A tryptophan on a helix, with an arginine beside it and leucines nearby, marked the site on a gammaproteobacterial phage-shock protein against which a nanobody was modelled. All structures and binding effects described here were computed rather than measured, and may be mistaken.

Target sequence: MTAPIDQTLLAQLETQASDKRYDYLVQQLIARGELWILVGDGGSVLLNSDGDDCVPVWPHQSSASAWVKDEWADCTVTAISLSDWQARWTEGLLSDGLSLAVFPNLDEEALVVSPDAFDEDIYDAVSAQ

Starting nanobody, numbered sequentially along the chain: QVQLVESGGGLVQAGGSLRLSCAASGFTVSDYDMGWYRQAPGKQRELVAAIYRSGRTRYADFVKGRFTISRGNAKNTVYLQMNSLSVEDTAVYYCATNEDGFPGPGFYDYWGQGTQVTVSS

The predicted pose of the binder on its target:
Amino acid sequence: MTAPIDQTLLAQLETQASDKRYDYLVQQLIARGELWILVGDGGSVLLNSDGDDCVPVWPHQSSASAWVKDEWADCTVTAISLSDWQARWTEGLLSDGLSLAVFPNLDEEALVVSPDAFDEDIYDAVSAQ
Amino acid sequence: QVQLVESGGGLVQAGGSLRLSCAASGFTVSDYDMGWYRQAPGKQRELVAAIYRSGRTRYADFVKGRFTISRGNAKNTVYLQMNSLSVEDTAVYYCATNEDGFPGPGFYDYWGQGTQVTVSS
């Protein structure tokens, strides 16, 4: 279930540092129970960061939709529930040696984390509530 | 009914080559992401190579340019050409894919029975 994000807030998030956008995504994921990806003809889109393939993830449909252009114009913006993420995506990403690029800005800057570290950060954030 | 049948394994001396085949039925291989995994005794399964619907390929770091994944769409088959084999490559090799519509990584839904590769020194 996704409500449209305020475009002013989206613009502010775009200018924040990668660690701030990471924290924002974790809080949105806990609060709303879902994150967003792009799906192309080869499955989820991959970015390369220093030789490591990464799956980009977004906190809302609107932020992911801004990427549906140019080389990704044919992609579908797709929601993944937190339960499905932890039950299947984390294991699949680890099995395939893939990392996460969390809430990349349009300059393709993002904090890159392993899937198990991402799950630990979610657990820690839930526990700190 | 999705079926995957691996073949082409066997005993080979170190430095040798083998070509593994994964014959698919119940779906068209070019419409799915396909992966080769291996499992040595006492070890967890690990990705060897993947070929995505787009044709993009991905290889595990230990492959180091020795293996090539490809599709033969006329025969509905995925191949793994393995060159410069060493004893560390000894394992059961599995091909795998996911159920229709799954967008994620990892090839857990459908697996073949596996084919044994044994590399002697």

In the starting model, the binder's CDR3 loop laid Phe102, Pro103 and Pro105 against that tryptophan, Trp89, with Pro105 also reaching target Leu93 and Leu98. From CDR2, Arg56 and Arg58 formed salt bridges with target Asp53, while framework Tyr37 hydrogen-bonded to target Asp96.

The first candidate, Ser54→Pro/Arg56→Lys/Asp109→Ser, gave stronger predicted binding and became the best design so far. In CDR2, Pro54 grazed target Asp41 and Gly42, while Lys56 gave up the arginine's salt bridge and only brushed target Leu46. In CDR3, Ser109 lost the aspartate's salt bridge to target Arg88. Elsewhere, binder Asp33 gained hydrogen bonds to target Ser44, and binder Tyr37 bonded to the backbone of target Ser95. These gains may have offset the losses, but the mutated residues' own contacts did not explain the improvement.

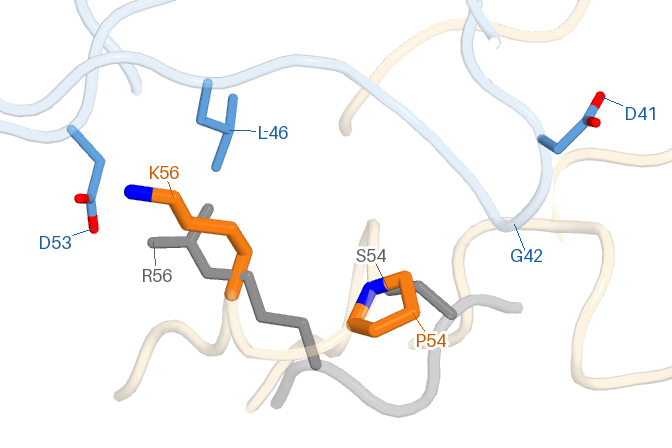
Arg56→Lys and Ser54→Pro are shown with old side chains in gray, new ones in orange, and target Asp41, Gly42, Leu46 and Asp53 in blue. Throughout, dashed lines are the polar contacts of just the one model drawn; the text follows the consensus of the predictions, so the two can differ.

Made on that design, Asp33→Ala/Pro54→Ser/Arg58→Tyr left predicted binding much weaker. The candidate had no reliable placement on the target, so only the earlier contacts offered clues. Alanine in CDR1 could not supply the side-chain hydrogen bonds that Asp33 had made to target Ser44. Arg58 had paired with target Asp53 and bonded to the backbone of target Asp96 and Gly97, a network that uncharged tyrosine was unlikely to reproduce. Either change could have contributed.

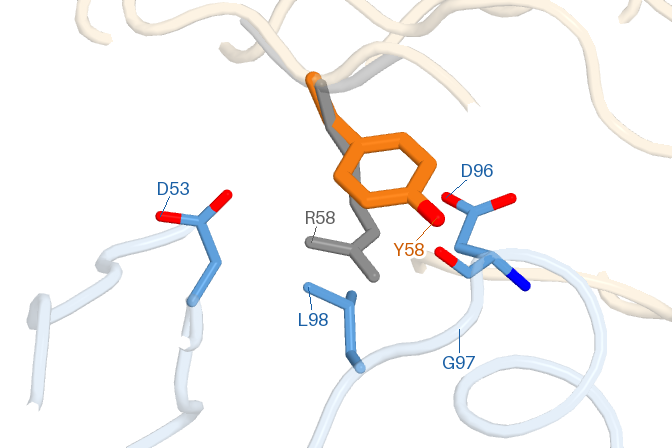
Arg58→Tyr is overlaid on the earlier pose beside target Asp53, Asp96, Gly97 and Leu98.

With Asp33→Ala/Glu99→Asp/Pro103→Leu, predicted binding was again much weaker, and no dependable complex emerged. In CDR3, Glu99 had held no lasting contact, and Pro103 had only skimmed target Trp89. Removing the Asp33 bonds to target Ser44 was one plausible cost. Another was loop shape, since proline restricts the backbone in a way that leucine does not.

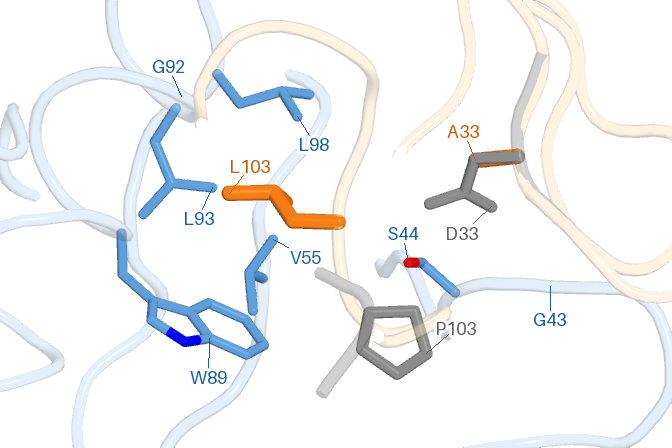
Pro103→Leu and Asp33→Ala are placed on the earlier pose near target Ser44, Trp89 and Leu93.

Asp33→Ala/Lys56→Arg/Pro105→Phe also made predicted binding much weaker, leaving the binder's position uncertain. Arg56 merely restored a starting residue, which put suspicion on the other mutations. Pro105 had nestled against target Ser44, Trp89, Leu93 and Leu98. Phenylalanine suits such largely hydrophobic surroundings chemically but may have been too big, although its effect could not be separated from the loss of Asp33.

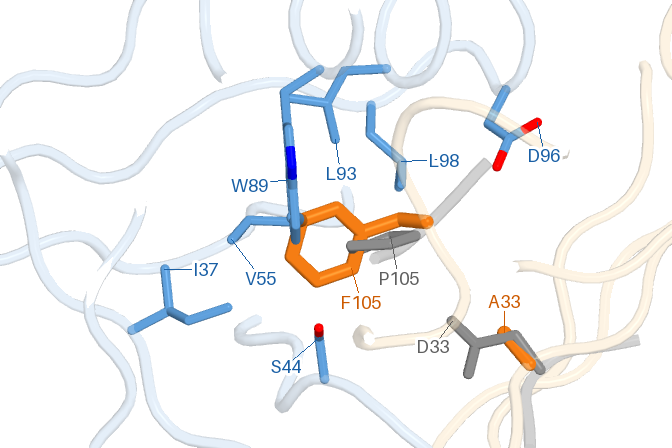
Pro105→Phe and Asp33→Ala appear with target Ser44, Trp89, Leu93 and Leu98.

For Pro54→Ser/Lys56→Arg/Arg58→Tyr, the prediction was much weaker binding, with no trustworthy pose. Pro54 and Lys56 had made only glancing contacts, and both returned to residues that the starting complex had accommodated. Tyr58 was therefore the likeliest cause. Its long, rigid aromatic side chain may have fitted poorly where flexible arginine had reached target Asp53, Gly97 and Leu98.

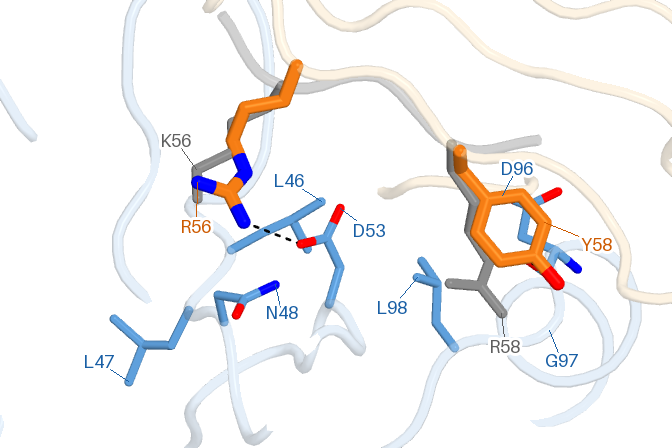
Arg58→Tyr and Lys56→Arg are drawn beside target Leu46, Asp53, Asp96 and Leu98.

Ser30→Gly/Pro54→Ser/Arg58→Ile produced stronger predicted binding, and all three mutations were carried forward. Ile58 rested against target Asp53 without the arginine's salt bridge or hydrogen bonds, so that polar network was evidently dispensable here. Gly30 lost the serine's faint contact with target Gly42, against which binder Ser54 and Arg53 now settled. Binder Pro103 regained its packing with target Trp89 and formed a backbone hydrogen bond with target Ser44, while binder Asp33 lost its bonds to that serine. A compact residue at position 58 may have let the loops seat differently, though no mutation was tested alone.

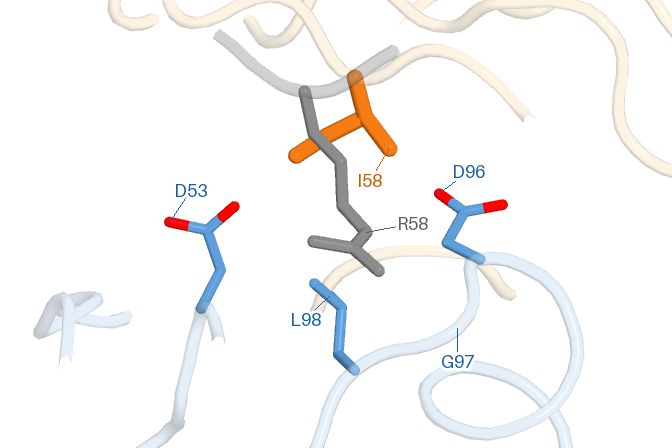
Arg58→Ile is shown among target Asp53, Asp96, Gly97 and Leu98.

Against this new best design so far, Gly30→Ser/Ile58→Arg/Pro105→Phe had much weaker predicted binding and could not be placed with confidence. The first two mutations restored residues present in earlier well-defined complexes, which pointed to Phe105. The proline had fitted against target Val55, Leu93 and Leu98, and that patch seemed to suit its small, rigid ring better than a bulky aromatic group.

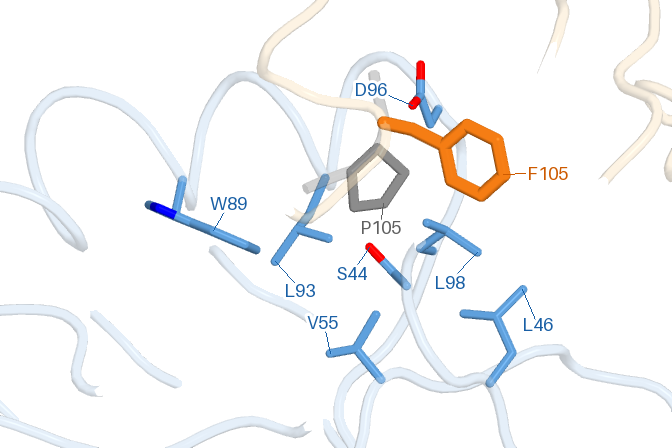
Pro105→Phe is seen with target Val55, Trp89, Leu93 and Leu98.

The candidate Pro103→Leu/Pro105→Val/Tyr108→Ala was predicted to bind much more weakly, and its pose was unresolved. Pro103 had lain against target Val39 and Trp89, Pro105 had covered the neighbouring leucines, and Tyr108 had hydrogen-bonded to target Asp96. Leucine and valine kept CDR3 hydrophobic but probably loosened its backbone, while alanine removed the bonding hydroxyl.

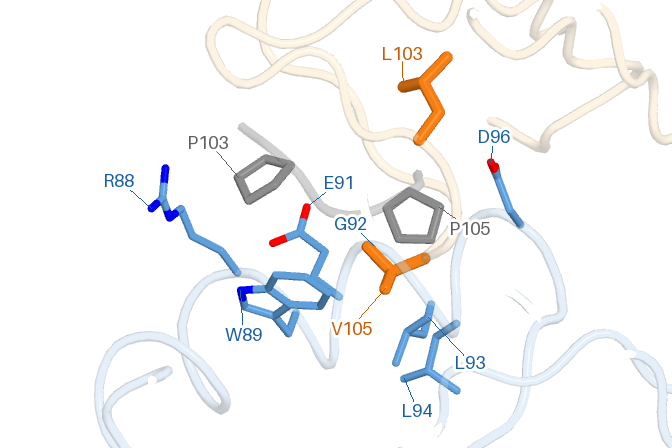
Pro105→Val and Pro103→Leu are superimposed on the earlier pose near target Arg88, Trp89 and Leu93.

Ala50→Pro/Phe102→Arg/Gly104→Glu likewise gave much weaker predicted binding and no credible complex. Phe102 had packed against target Arg88 and Trp89, so arginine there would trade an aromatic surface for a positive charge beside another. Gly104 had lightly touched target Ser44 and Trp89, perhaps leaving little room for glutamate. Proline in place of Ala50, which had brushed target Asp96, could also have distorted the start of CDR2.

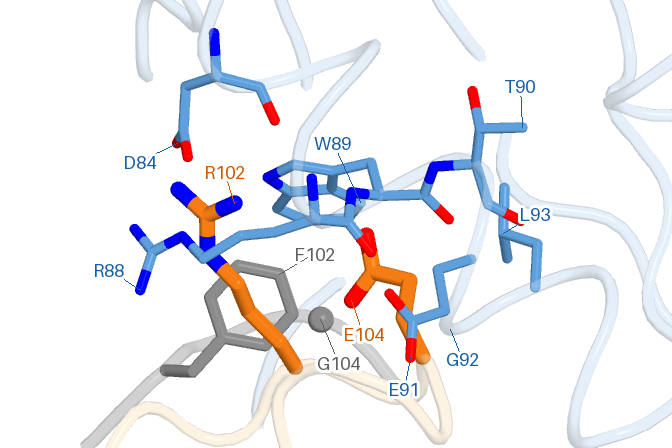
Phe102→Arg and Gly104→Glu are laid over the earlier pose beside target Asp84, Arg88, Trp89 and Glu91.

After Asp33→Ala/Pro103→Leu/Tyr108→Leu, predicted binding was much weaker, with no settled arrangement of the two proteins. By this stage Asp33 had no persistent target contact, so the CDR3 mutations offered the more direct explanation. Leu103 may have disturbed the proline's fit against target Val39 and Trp89, and the Leu108 side chain could not hydrogen-bond to target Asp96.

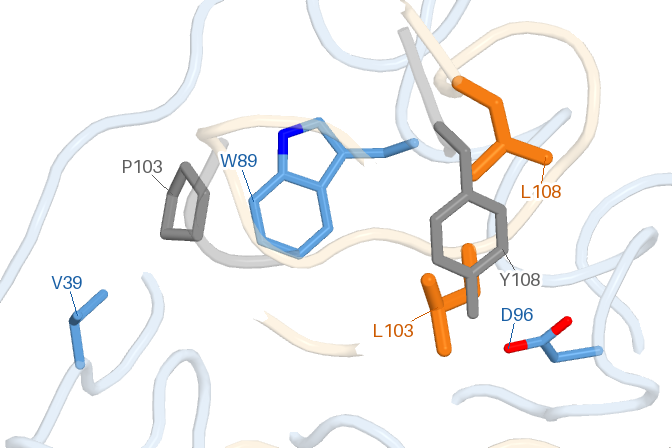
Pro103→Leu and Tyr108→Leu are set on the earlier pose with target Val39, Trp89 and Asp96.

Lys56→Trp/Ser109→Asp made predicted binding stronger, and this candidate became the best design so far. Lys56 had by then formed a salt bridge with target Asp53. Tryptophan replaced it with a hydrogen bond and spread across target Leu46, Leu47 and Asp53, a mixed surface suited to a broad ring bearing an NH group. Binder Tyr52 and Ile58 also gained packing against target Leu98, although binder Gly106 lost a backbone hydrogen bond to target Ser95. Neither residue at position 109 made a stable contact, so Trp56 was the more likely source of the gain, though it was not isolated.

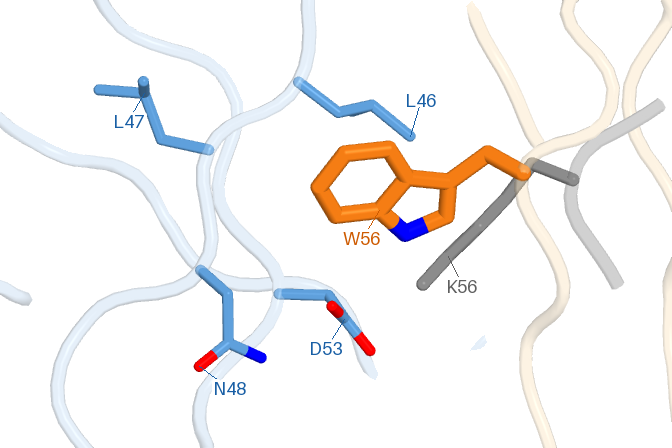
Lys56→Trp is shown next to target Leu46, Leu47, Asn48 and Asp53.

Introducing Arg53→Tyr/Trp56→Val/Gly106→Asn led to much weaker predicted binding and an uncertain pose. Valine had neither the reach of Trp56 nor its ability to hydrogen-bond to target Asp53. Binder Arg53 had leaned on target Gly42, and Gly106 had passed close to target Gly92, Ser95 and Asp96, where an added side chain might have crowded the helix. Any of the three could have mattered.

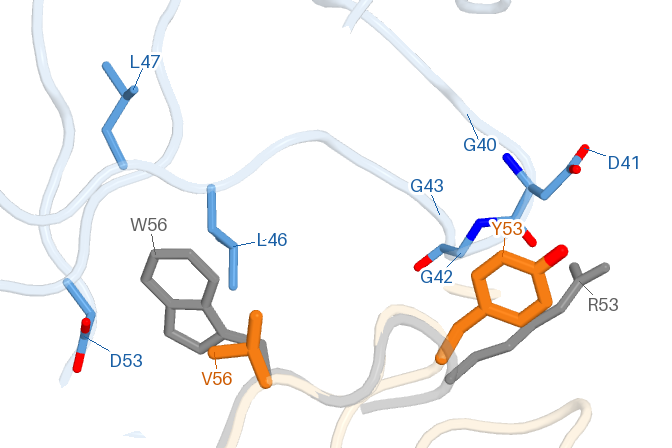
Arg53→Tyr and Trp56→Val are overlaid on the earlier pose near target Gly42, Leu46, Leu47 and Asp53.

Arg53→Leu/Glu99→Gln/Gly106→Thr was also far weaker in predicted binding, and the binder found no convincing position. Glutamine removed a negative charge that had just touched target Arg88, and leucine shortened the side chain lying against target Gly42. Branched threonine may have been unable to adopt the backbone shape of Gly106. These modest contacts did not single out a cause.

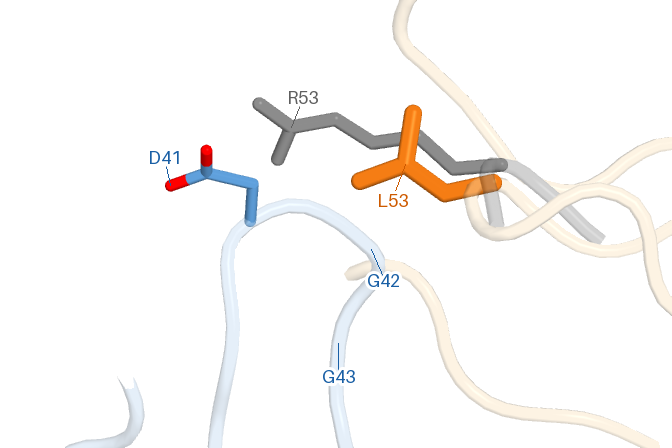
Arg53→Leu is placed on the earlier pose beside target Asp41, Gly42 and Gly43.

With Gly30→Ser/Trp56→Lys/Glu99→Asp, predicted binding was weaker, though the complex remained interpretable. Lys56 recovered its salt bridge to target Asp53 but lost the tryptophan's packing against target Leu46 and Leu47. Neither Ser30 nor Asp99 held a lasting contact, and hydrogen bonds disappeared from binder Tyr37 to the backbone of target Ser95 and from binder Pro103 to target Ser44. The result supported the inference that broad packing at position 56 was worth more than a charge pair.

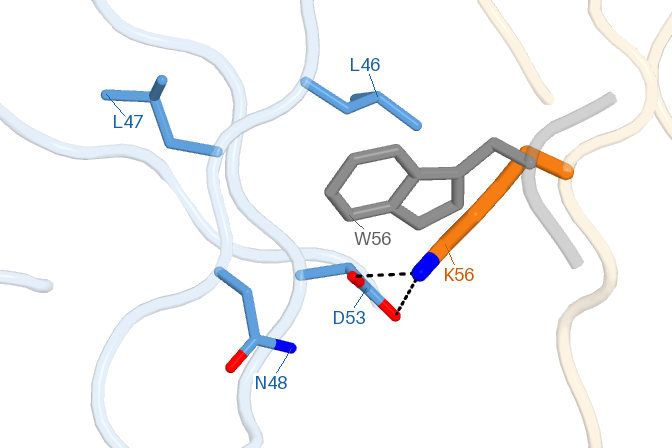
Trp56→Lys appears with target Leu46, Leu47, Asn48 and Asp53.

Arg53→Asn/Glu99→Asp/Pro105→Val yielded much weaker predicted binding and no reliable structure. Asp99 had been compatible with a defined pose in the preceding candidate, so the other mutations were more suspect. Asparagine may have fallen short of target Gly42, and valine lacked the ring that had shaped the loop against target Trp89, Leu93 and Leu98.

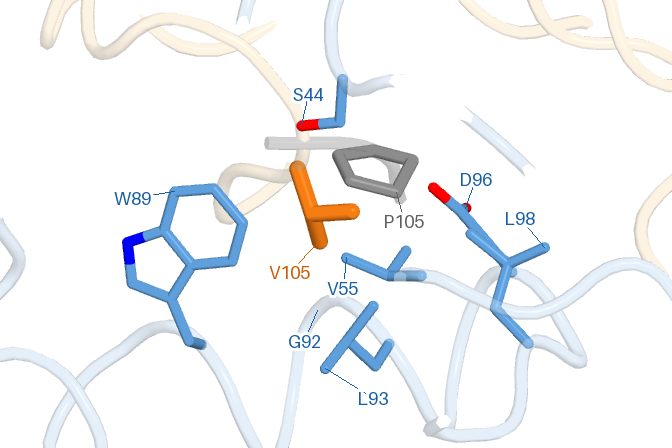
Pro105→Val is drawn among target Val55, Trp89, Leu93 and Leu98.

For Ile58→Val/Phe102→Ile/Pro105→Asn, predicted binding was much weaker, and the binder's placement was again doubtful. Valine trimmed the side chain that had met target Asp53 and Leu98, and isoleucine removed the flat ring lying against target Arg88 and Trp89. Asparagine would have brought a polar amide into the hydrophobic patch under Pro105. Each plausibly cost some packing.

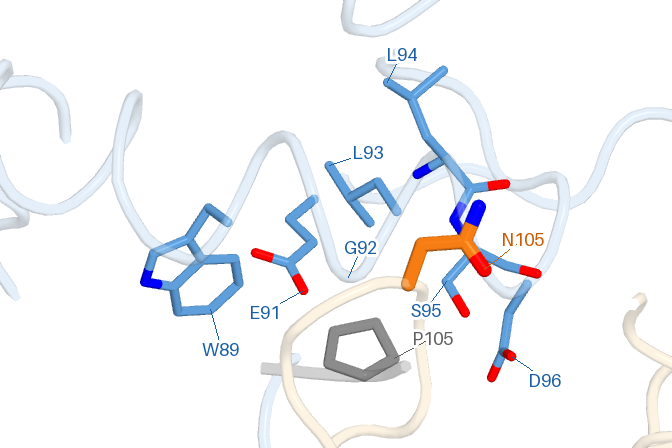
Pro105→Asn is superimposed on the earlier pose near target Trp89, Gly92, Leu93 and Asp96.

The best design overall was the one produced by Lys56→Trp/Ser109→Asp. Because positions 54 and 109 had reverted, it differed from the start only by Ser30→Gly/Arg56→Trp/Arg58→Ile. Its predicted binding was much stronger than that of the starting nanobody, and its interface was modelled with moderate confidence.

Final sequence: QVQLVESGGGLVQAGGSLRLSCAASGFTVGDYDMGWYRQAPGKQRELVAAIYRSGWTIYADFVKGRFTISRGNAKNTVYLQMNSLSVEDTAVYYCATNEDGFPGPGFYDYWGQGTQVTVSS

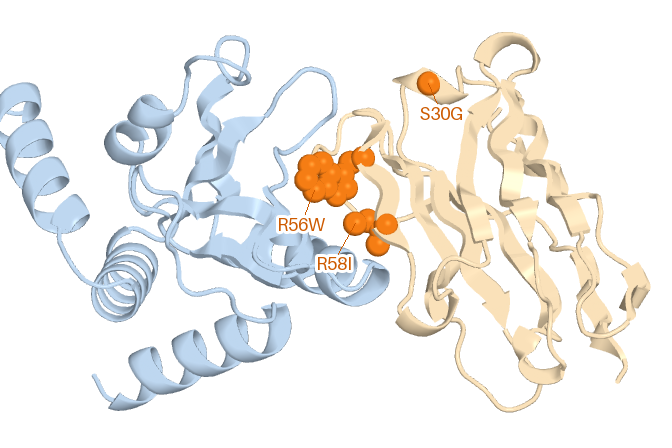
The whole final complex is shown with the target in pale blue, the binder in pale orange, and side chains that differ from the start as orange spheres.

For this target, the predictions favored a CDR3 with aromatic Phe102 against target Arg88 and Trp89, and compact, rigid Pro103 and Pro105 over target Val39, Trp89, Leu93 and Leu98. In CDR2 they favored packing over salt bridges, with tryptophan at 56 spanning target Leu46, Leu47 and Asp53, isoleucine at 58 reaching target Leu98, and Arg53 and Ser54 resting against target Gly42. Binder Tyr37, Tyr52 and Tyr108 supplied hydrogen bonds to target Asp96. The predictions disfavored candidates that replaced either CDR3 proline, Phe102, Tyr108 or Arg53, added side chains at Gly104 or Gly106, or carried Tyr58 or Ala33. Since mutations always came in groups, these preferences remained inferences, with the clearest warnings against tyrosine at binder position 58 and phenylalanine at 105.